Substitutions in an antibody Fv against a Holdemanella PqqD family protein

The target is a PqqD family protein from Holdemanella, or possibly one domain of it. The site is a set of strands and connecting loops near its N-terminus.

Target sequence: MKLKDNFITHMSNGEQILVDVSGEFSGLIRNNESAARIVDCLKTETSVSKIVEQLSLEYEASNEELESAVKTVIDKLRSVGAIDE

Starting Fv: VH: QVQLQQSGAELVRPGTSVKISCKASGYTFTKQYMGWVKQRPGHGLEWIGDIYPGDGRTNYNEKFKGKATLTADTSSSTAYMQLSSLTSEDSAVYFCATDNFELGYWGQGTTLTVSS VL: DIQMTQSSSSFSVSLGDRTTITCKASEDVYRVVAWFQQKPGNAPRLLISGGKKLQTGVPSRFSGSGSGKDYTLSITSLQTEDVATYYCQQYFDSPVTFGGGTKLEIK

A model of the two together, with the target as the first chain:
């Protein structure tokens, strides 16, 4: 899975702003630091397990906590059509 | 139905402070940003800043840092804006508004008059 | 800061006419633009978000378009209730900024 190419990100005042430049999704997503890190992992082809493995090197959360956070972010992105399966 | 009910008009003297309230209903208060906007007669709209009540993080327009302080009380679903060291330039209508910057729902406005 | 410029401060238009209100951003804002209607004594009303998404309850005679730096609000078949001041807003980057407003009047 991967973030679709028409979804771009930029940092603004400590938040990651995610927008759809195609205009099919007309809202925006504001991500805190941890959600932004997960979205950044999705800029290349990956999986939930690969993202959890990467985050386990960076965070002191359990794998269960990381998996839950990753799935929450991915579910939000799917709900707005941002994921290329 | 989303509703934002602001506190009533204020007539205050220069150099004082005022706290304007915005009580929210009809949505999950902790999951939406609350923004604040200033409008003076004959002037446009100025974004002051916002707060995310879920974690209390704030984002201020640099122009309003030191002037405005944004807080939220999640137990009462009420956002607050305190304006300090008031001058005649602070006389305006102030609005609270929700949604991800696009300001989808607005309060009725609170008129502040700073009389010298 | 991204500046939003509405070049016309007012128009006089006839009922039933088509009119457009323009807004120019100082930088690309990727359609992250909203349009508001405000009548005297009222809060602004969101009409359009994301450059083109018509909000619930807003008449279909309103439409938004544009990309990059250049955005428009169009009103077809102007009605008396459309007499108001119209503001554009970018919400791509903080601080959120508004255009100076365009007042529509009836001839």
């Amino acid at each position: 899975m991967k973030l679709k190419d028409n979804f771009i990100t930029h940092m603004s005042n400590g938040e990651q702003i995610l927008v759809d430049v195609s205009g099919e999704f007309s809202g925006l997503i504001r991500n805190n630091e941890s959600a932004a890190r997960i979205v950044d992992c999705l800029k290349t082809e990956t999986s939930v397990s690969k993202i959890v493995e990467q985050l386990s090197l960076e965070y002191e959360a359990s794998n269960e906590e990381l998996e839950s956070a990753v799935k929450t972010v991915i579910d939000k992105l799917r709900s707005v059509g941002a994921i290329d399966e | 139905q989303v509703q934002l009910q602001q506190s009533g008009a204020e007539l205050v003297r220069p150099g004082t402070s005022v706290k304007i309230s915005c009580k929210a209903s009809g949505y999950t208060f902790t999951k939406q940003y609350m923004g604040w906007v200033k409008q003076r007669p004959g002037h446009g709209l100025e974004w002051i800043g916002d707060i995310y009540p879920g974690d209390g993080r704030t984002n201020y327009n640099e122009k309003f840092k030191g002037k405005a302080t944004l807080t939220a009380d999640t137990s009462s679903s009420t956002a607050y804006m305190q304006l300090s060291s008031l001058t005649s330039e602070d006389s305006a209508v102030y609005f609270c508004a929700t949604d991800n910057f696009e300001l989808g729902y607005w309060g009725q406005g609170t008129t502040l008059t700073v009389s010298s | 800061d991204i500046q939003m410029t509405q070049s016309s401060s007012s128009f006089s238009v006839s009922l039933g006419d088509r009119t457009t209100i323009t807004c120019k951003a100082s930088e690309d804002v990727y359609r992250v633009v909203a349009w508001f209607q405000q009548k005297p004594g009222n809060a602004p009303r969101l009409l359009i978000s994301g450059g083109k998404k018509l909000q619930t309850g807003v008449p279909s005679r309103f439409s938004g378009s544009g990309s990059g730096k250049d955005y428009t609000l169009s009103i077809t078949s102007l009605q008396t209730e459309d007499v108001a001041t119209y503001y554009c807003q970018q919400y791509f980057d903080s601080p959120v900024t508004f255009g100076g407003g365009t007042k529509l009047e009836i001839k």

All structures and binding outcomes here come from a model, and none is measured. Antibody residues are marked HC (heavy chain) or LC (light chain) and numbered sequentially along each chain; unmarked residues belong to the target. Each mutant is built on the best design so far, called the reference, and compared with it.

The first mutant combines HC N100R and LC D93E. In the starting design, HC Asn100 in CDR-H3 grazes Leu28 and Arg30, while LC Asp93 in CDR-L3 hydrogen bonds to Ser12. The predicted effect is strongly negative, and the model finds no reliable binding mode. An arginine near Arg30 may be repelled, and the longer glutamate may overshoot Ser12.

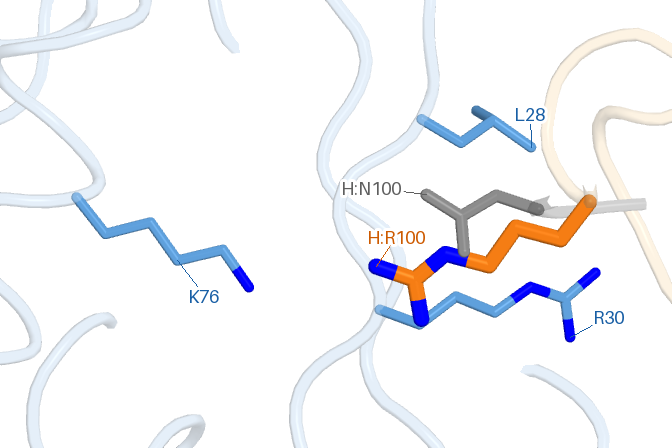
HC N100R with Leu28, Arg30 and Lys76, with the old side chain in gray, the new one in orange and target residues in blue. Dashes in these pictures mark polar contacts in a single prediction; only those that persist from model to model count as bonds in the text.

HC Y33A and HC F101G replace two rings that rest against Arg30, in CDR-H1 and CDR-H3. HC Tyr33 also hydrogen bonds to Glu15. This mutant scores below the reference and cannot be placed confidently on the target. Removing both rings probably leaves the long Arg30 side chain with little to lie against.

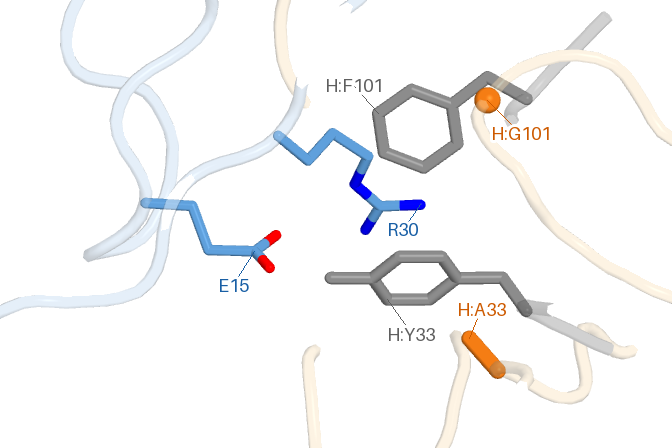
HC F101G and HC Y33A with Glu15 and Arg30.

Next come HC Y33D, HC D50Q and LC F92L. Besides the tyrosine, these replace HC Asp50 in CDR-H2, which forms a salt bridge with Arg30, and LC Phe92 in CDR-L3, which lies against His10 and Val19 and hydrogen bonds to His10 through its backbone. The result falls far below the reference, with an uncertain pose. Glutamine cannot supply the salt bridge, and the new aspartate would sit near the like-charged Glu15; either could be costly.

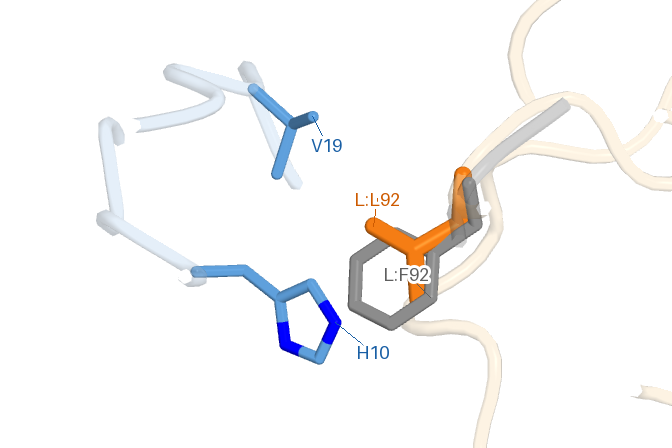
LC F92L with His10 and Val19.

HC N59P is paired with LC V32I. HC Asn59 in CDR-H2 touches and hydrogen bonds to Asn13, and LC Val32 in CDR-L1 contacts Val19. The predicted effect is positive, and this mutant becomes the reference. Proline still touches Asn13, which now hydrogen bonds to LC Ser94, and isoleucine keeps the Val19 contact. HC Arg57 settles against Glu15 and Asn32, while LC Tyr30 leaves Ile8. A stiffer CDR-H2 or a fuller hydrophobic fit at Val19 could explain the gain.

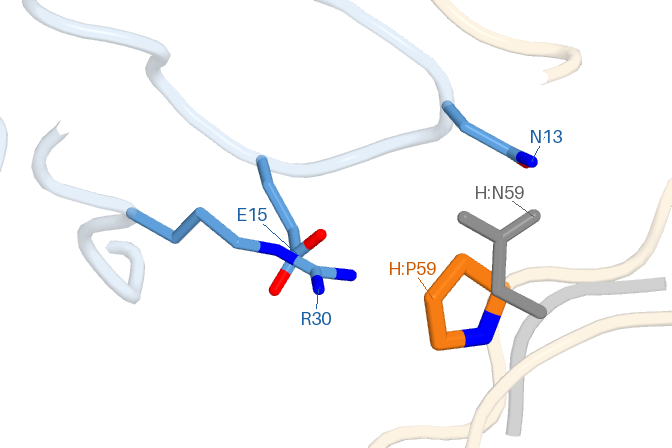
HC N59P with Asn13, Glu15 and Arg30.

HC E102D in CDR-H3 and LC V96F in CDR-L3 change two residues with no lasting target contact. Together they score above the reference, and both are carried forward. The phenylalanine reaches Ile17, Leu28 and Arg30, and the aspartate hydrogen bonds to the Gly27 backbone. HC Asn100 gains a main-chain hydrogen bond with Leu28, and LC Ser49 bonds to Ser26. The ring probably fills a hydrophobic gap that valine cannot span, though the aspartate may contribute too.

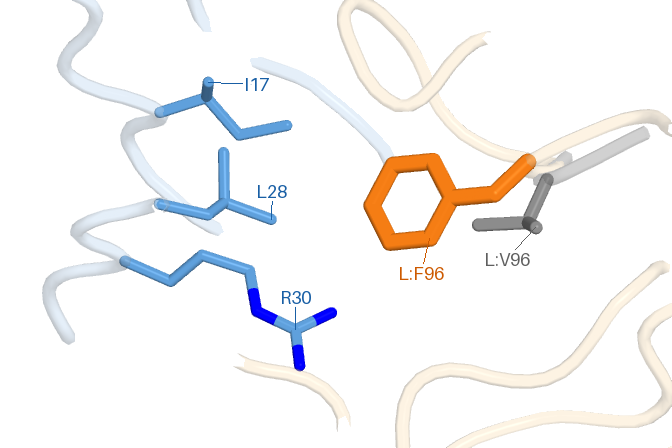
LC V96F with Ile17, Leu28 and Arg30.

LC D93T changes the partner of Ser12, and LC F96V takes back the ring that touches Ile17, Leu28 and Arg30. Here the predicted effect is negative. Threonine still bonds to Ser12, but valine makes no steady contact. The HC Asn100 bond to Leu28 goes, as does packing of HC Asp50 on Arg30 and HC Pro59 on Glu15. This supports a role for the ring without excluding a cost from threonine.

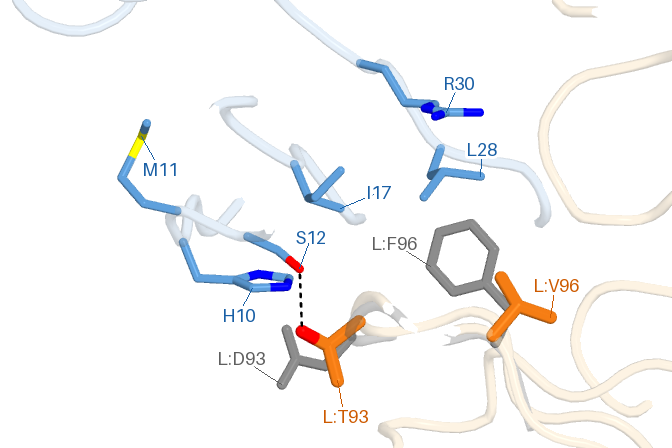
LC D93T and LC F96V with His10, Ser12, Ile17, Leu28 and Arg30.

In LC R31V with LC F92Q, the outgoing CDR-L1 arginine hydrogen bonds to the backbone of Val21 and Ser22, and the phenylalanine covers His10 and Val19. The mutant scores far below the reference. Valine only brushes Val21 and Gly23, and glutamine retains the backbone bond to His10 without the packing. The HC Asn100 bond to Leu28 also disappears. Losing both a polar anchor and a nonpolar cover probably loosens the light chain's hold.

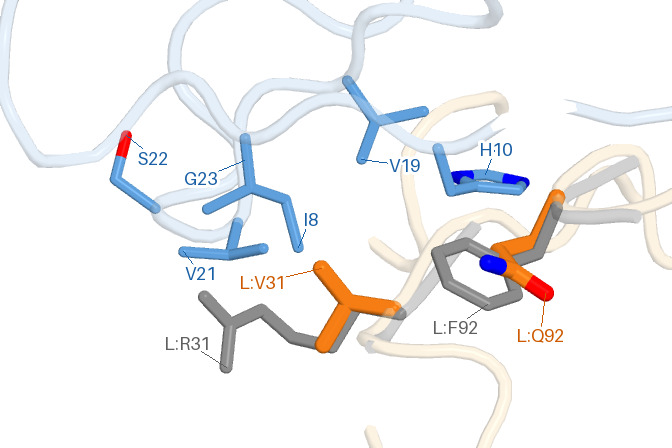
LC F92Q and LC R31V with Ile8, His10, Val19, Val21 and Ser22.

HC Y33R replaces the tyrosine lying against Glu15 and Arg30, and LC G50F adds a ring in CDR-L2, where glycine skims Ser26. The predicted effect is large and negative. The pose shifts, with the phenylalanine against Ser26, Gly27 and Leu28 and the new arginine close to Arg30. HC Tyr52 picks up Glu15, but HC Asp50 loses its salt bridge. Charge repulsion and crowding of the Ser26 loop are both plausible causes.

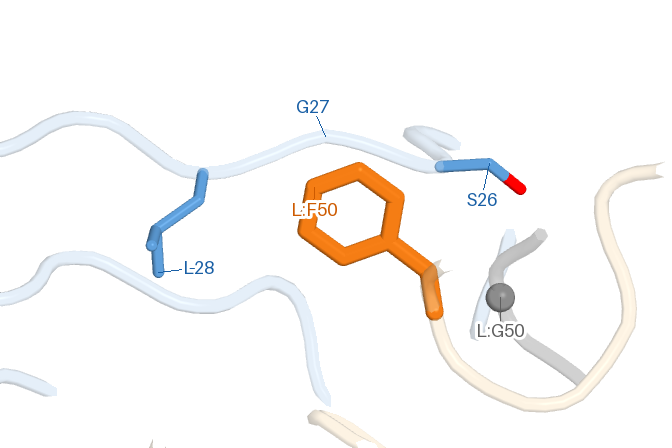
LC G50F with Ser26, Gly27 and Leu28.

HC R57L comes with LC S94R. HC Arg57 in CDR-H2 forms a salt bridge with Glu15 and touches Asn32, while LC Ser94 in CDR-L3 hydrogen bonds to Asn13 and, through its backbone, to Ser12. This pair lands far below the reference, and no dependable complex emerges. Leucine cannot pair with Glu15, and arginine may be too large for the serine's place beside Asn13.

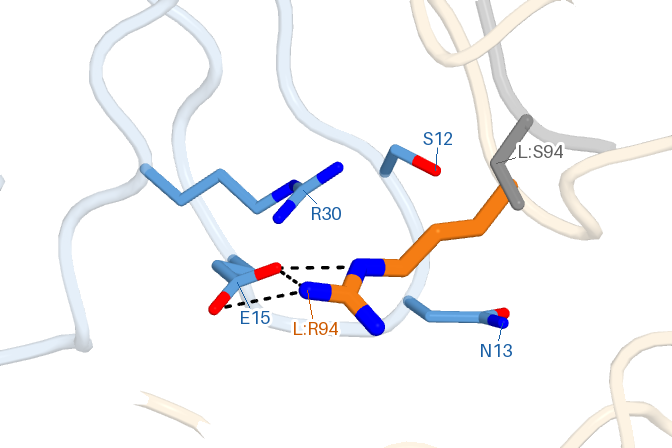
LC S94R with Ser12, Asn13, Glu15 and Arg30.

LC G50D and LC F92M revisit the glycine near Ser26 and the ring over His10 and Val19. Their predicted effect is strongly negative. Methionine preserves the ring's contacts, and aspartate adds hydrogen bonds to Ser26 and the Gly27 backbone. However, the bonds from HC Asn100 to Leu28 and LC Ser49 to Ser26 are lost, along with HC Asp50 packing on Arg30. A side chain at LC position 50 may push the target loop out of place.

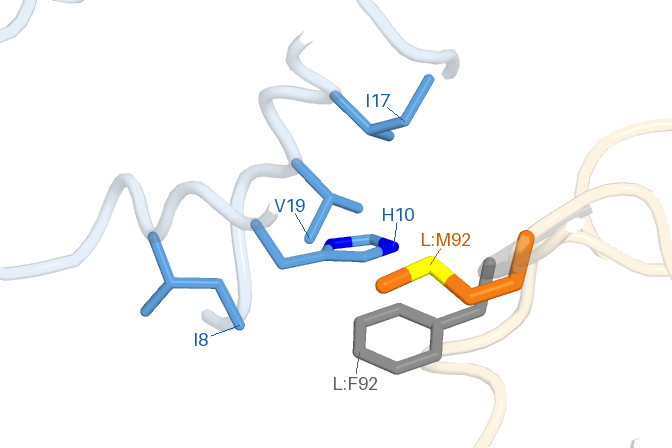
LC F92M with Ile8, His10, Ile17 and Val19.

The same two residues, facing Ser26 and the His10–Val19 patch, change in LC G50L with LC F92Y. This mutant also scores far below the reference. Tyrosine keeps the packing and adds a hydrogen bond to His10, while leucine presses on Ser26 and Gly27. The same neighboring contacts disappear as with LC G50D, which suggests that the trouble is lack of room more than charge.

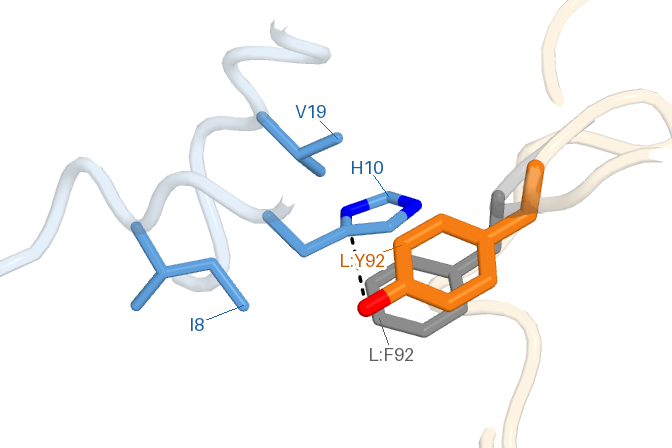
LC F92Y with Ile8, His10 and Val19.

LC G50T and LC D93N alter the glycine beside Ser26 and the aspartate bonded to Ser12. A strongly negative effect is predicted. Asparagine keeps the Ser12 bond, and threonine touches Ser26 and bonds to its backbone, yet the HC Asn100 and LC Ser49 bonds vanish again. With LC Phe92 intact this time, suspicion of LC position 50 grows, although the lost aspartate charge could also matter.

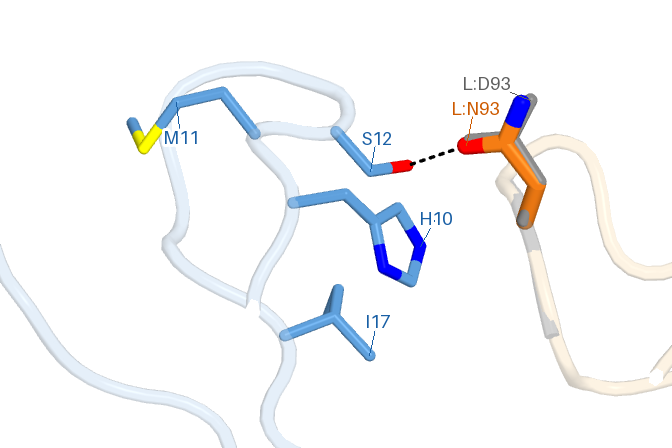
LC D93N with His10, Met11, Ser12 and Ile17.

HC L103P in CDR-H3 joins LC V29I and LC Y30F in CDR-L1. Of the old residues, only LC Tyr30 has a steady target contact, with Val21. The mutant scores above the reference and takes its place. Phenylalanine stays on Val21, and the other two remain off the target. HC Asp99 gains a backbone hydrogen bond to Arg30, while HC Asp50 loses its packing there. These contacts explain little; the substitutions may act by shaping the loops.

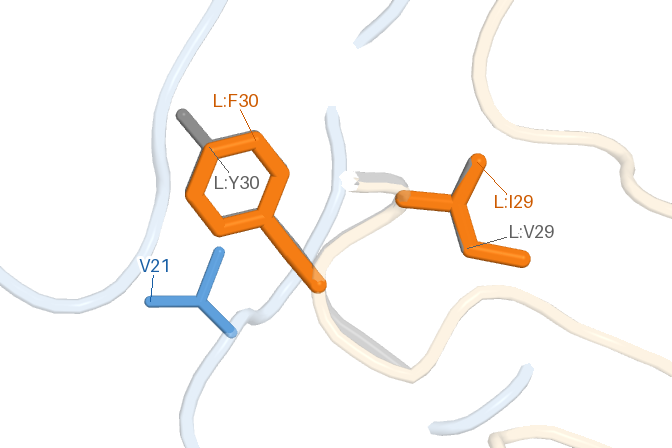
LC Y30F and LC V29I with Val21.

HC Y33N and LC F92L replace the rings on Glu15 and Arg30 and on His10 and Val19, respectively. The predicted effect is about neutral, and the reference stays. Asparagine keeps Arg30 but not Glu15, and leucine keeps His10 but not Val19. HC Arg57 gains a bond to the Arg30 backbone and HC Asp50 packs there again, perhaps offsetting these losses and those of the HC Asp99 and LC Arg31 bonds. Neither ring appears indispensable in this background.

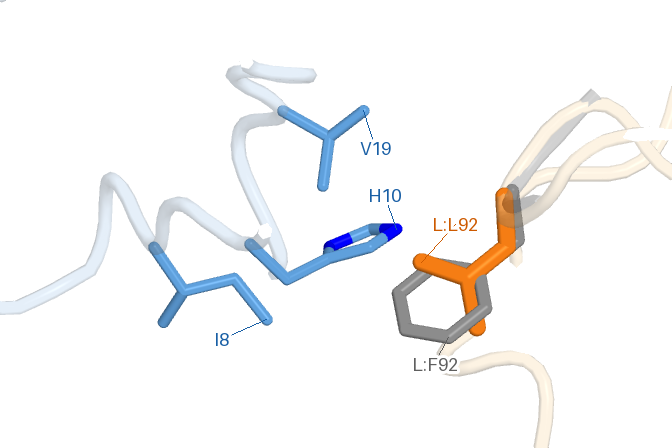
LC F92L with Ile8, His10 and Val19.

LC F92Q and LC D93E change adjacent residues, one lying on His10 and Val19 and the other bonded to Ser12. The pair scores far below the reference. Glutamine again holds only the backbone bond to His10, glutamate hardly engages His10 or Ser12, and HC Asp99 loses Arg30. This stretch seems to favor a nonpolar side chain followed by a short polar one.

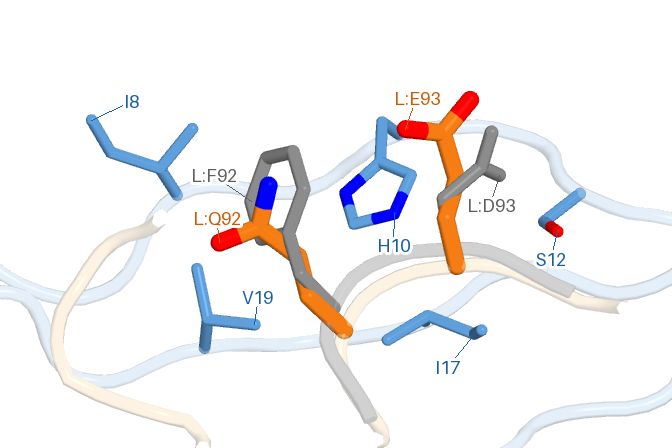
LC F92Q and LC D93E with Ile8, His10, Ser12, Ile17 and Val19.

HC P59L, LC R31L and LC Y91V come together. HC Pro59 touches Asn13 and Glu15, LC Arg31 bonds to the Val21 backbone, and LC Tyr91 in CDR-L3 rests on Leu28 and bonds to the Ser26 backbone. The predicted effect is strongly negative, with no trustworthy pose. The new side chains cannot donate hydrogen bonds, and leucine lacks proline's rigidity, so several anchors may weaken at once.

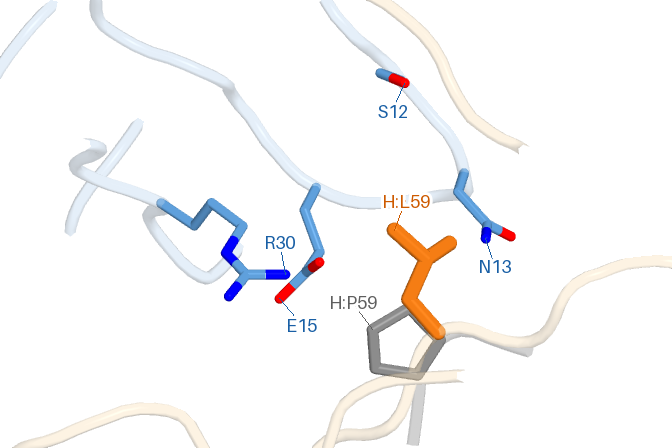
HC P59L, with the mutant overlaid on the reference pose, beside Ser12, Asn13, Glu15 and Arg30.

HC R57S replaces the arginine that pairs with Glu15 and touches Asn32. It comes with LC S49N and LC K53D, at a framework serine bonded to Ser26 and a CDR-L2 lysine lying against it. The mutant scores far below the reference. The new serine scarcely reaches Glu15, and although aspartate bonds to Ser26, asparagine only grazes it. The HC Asp99 and HC Asn100 backbone bonds are also lost. The missing salt bridge is a likely contributor, as with HC R57L.

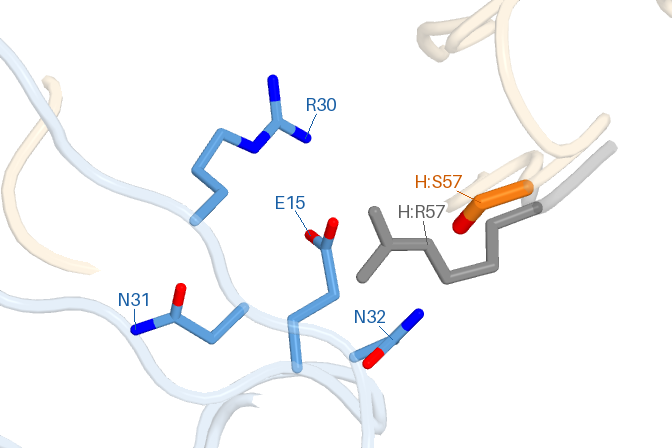
HC R57S with Glu15, Arg30, Asn31 and Asn32.

The best design carries HC N59P, E102D and L103P with LC V29I, Y30F, V32I and V96F. It scores far above the starting design, and its predicted interface is confident.

Final Fv: VH: QVQLQQSGAELVRPGTSVKISCKASGYTFTKQYMGWVKQRPGHGLEWIGDIYPGDGRTPYNEKFKGKATLTADTSSSTAYMQLSSLTSEDSAVYFCATDNFDPGYWGQGTTLTVSS VL: DIQMTQSSSSFSVSLGDRTTITCKASEDIFRIVAWFQQKPGNAPRLLISGGKKLQTGVPSRFSGSGSGKDYTLSITSLQTEDVATYYCQQYFDSPFTFGGGTKLEIK

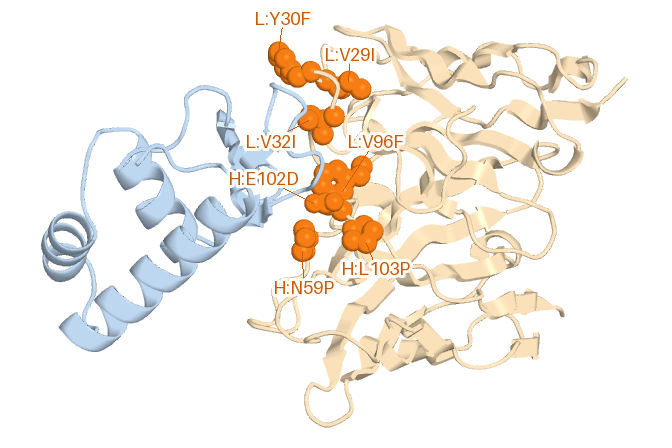
The final complex, with the target in pale blue, the Fv in pale orange and side chains that differ from the start as orange spheres.

Since every mutant combines substitutions, preferences at single positions remain inferences. The predictions favor opposite charges for the target's charged pair, with HC Asp50 at Arg30 and HC Arg57 at Glu15. They also favor nonpolar cover from LC Phe96 over Ile17, Leu28 and Arg30, LC Tyr91 on Leu28, LC Phe92 over His10 and Val19, LC Ile32 on Val19 and LC Phe30 on Val21. Ser12 and Asn13 suit short polar partners, LC Asp93 and LC Ser94, with HC Pro59 alongside. LC Arg31 supplies a donor to the Val21 backbone, and HC Asn100 pairs its main chain with Leu28. HC Tyr33 and LC Phe92 have some latitude, since asparagine and leucine are tolerated together there.

The predictions argue against new positive charge beside Arg30, removal of either salt bridge, glutamine at LC position 92 and longer side chains at LC positions 93 and 94. They favor keeping glycine at LC position 50, where every replacement tried touches the Ser26 loop more closely yet belongs to a mutant that scores far below its reference.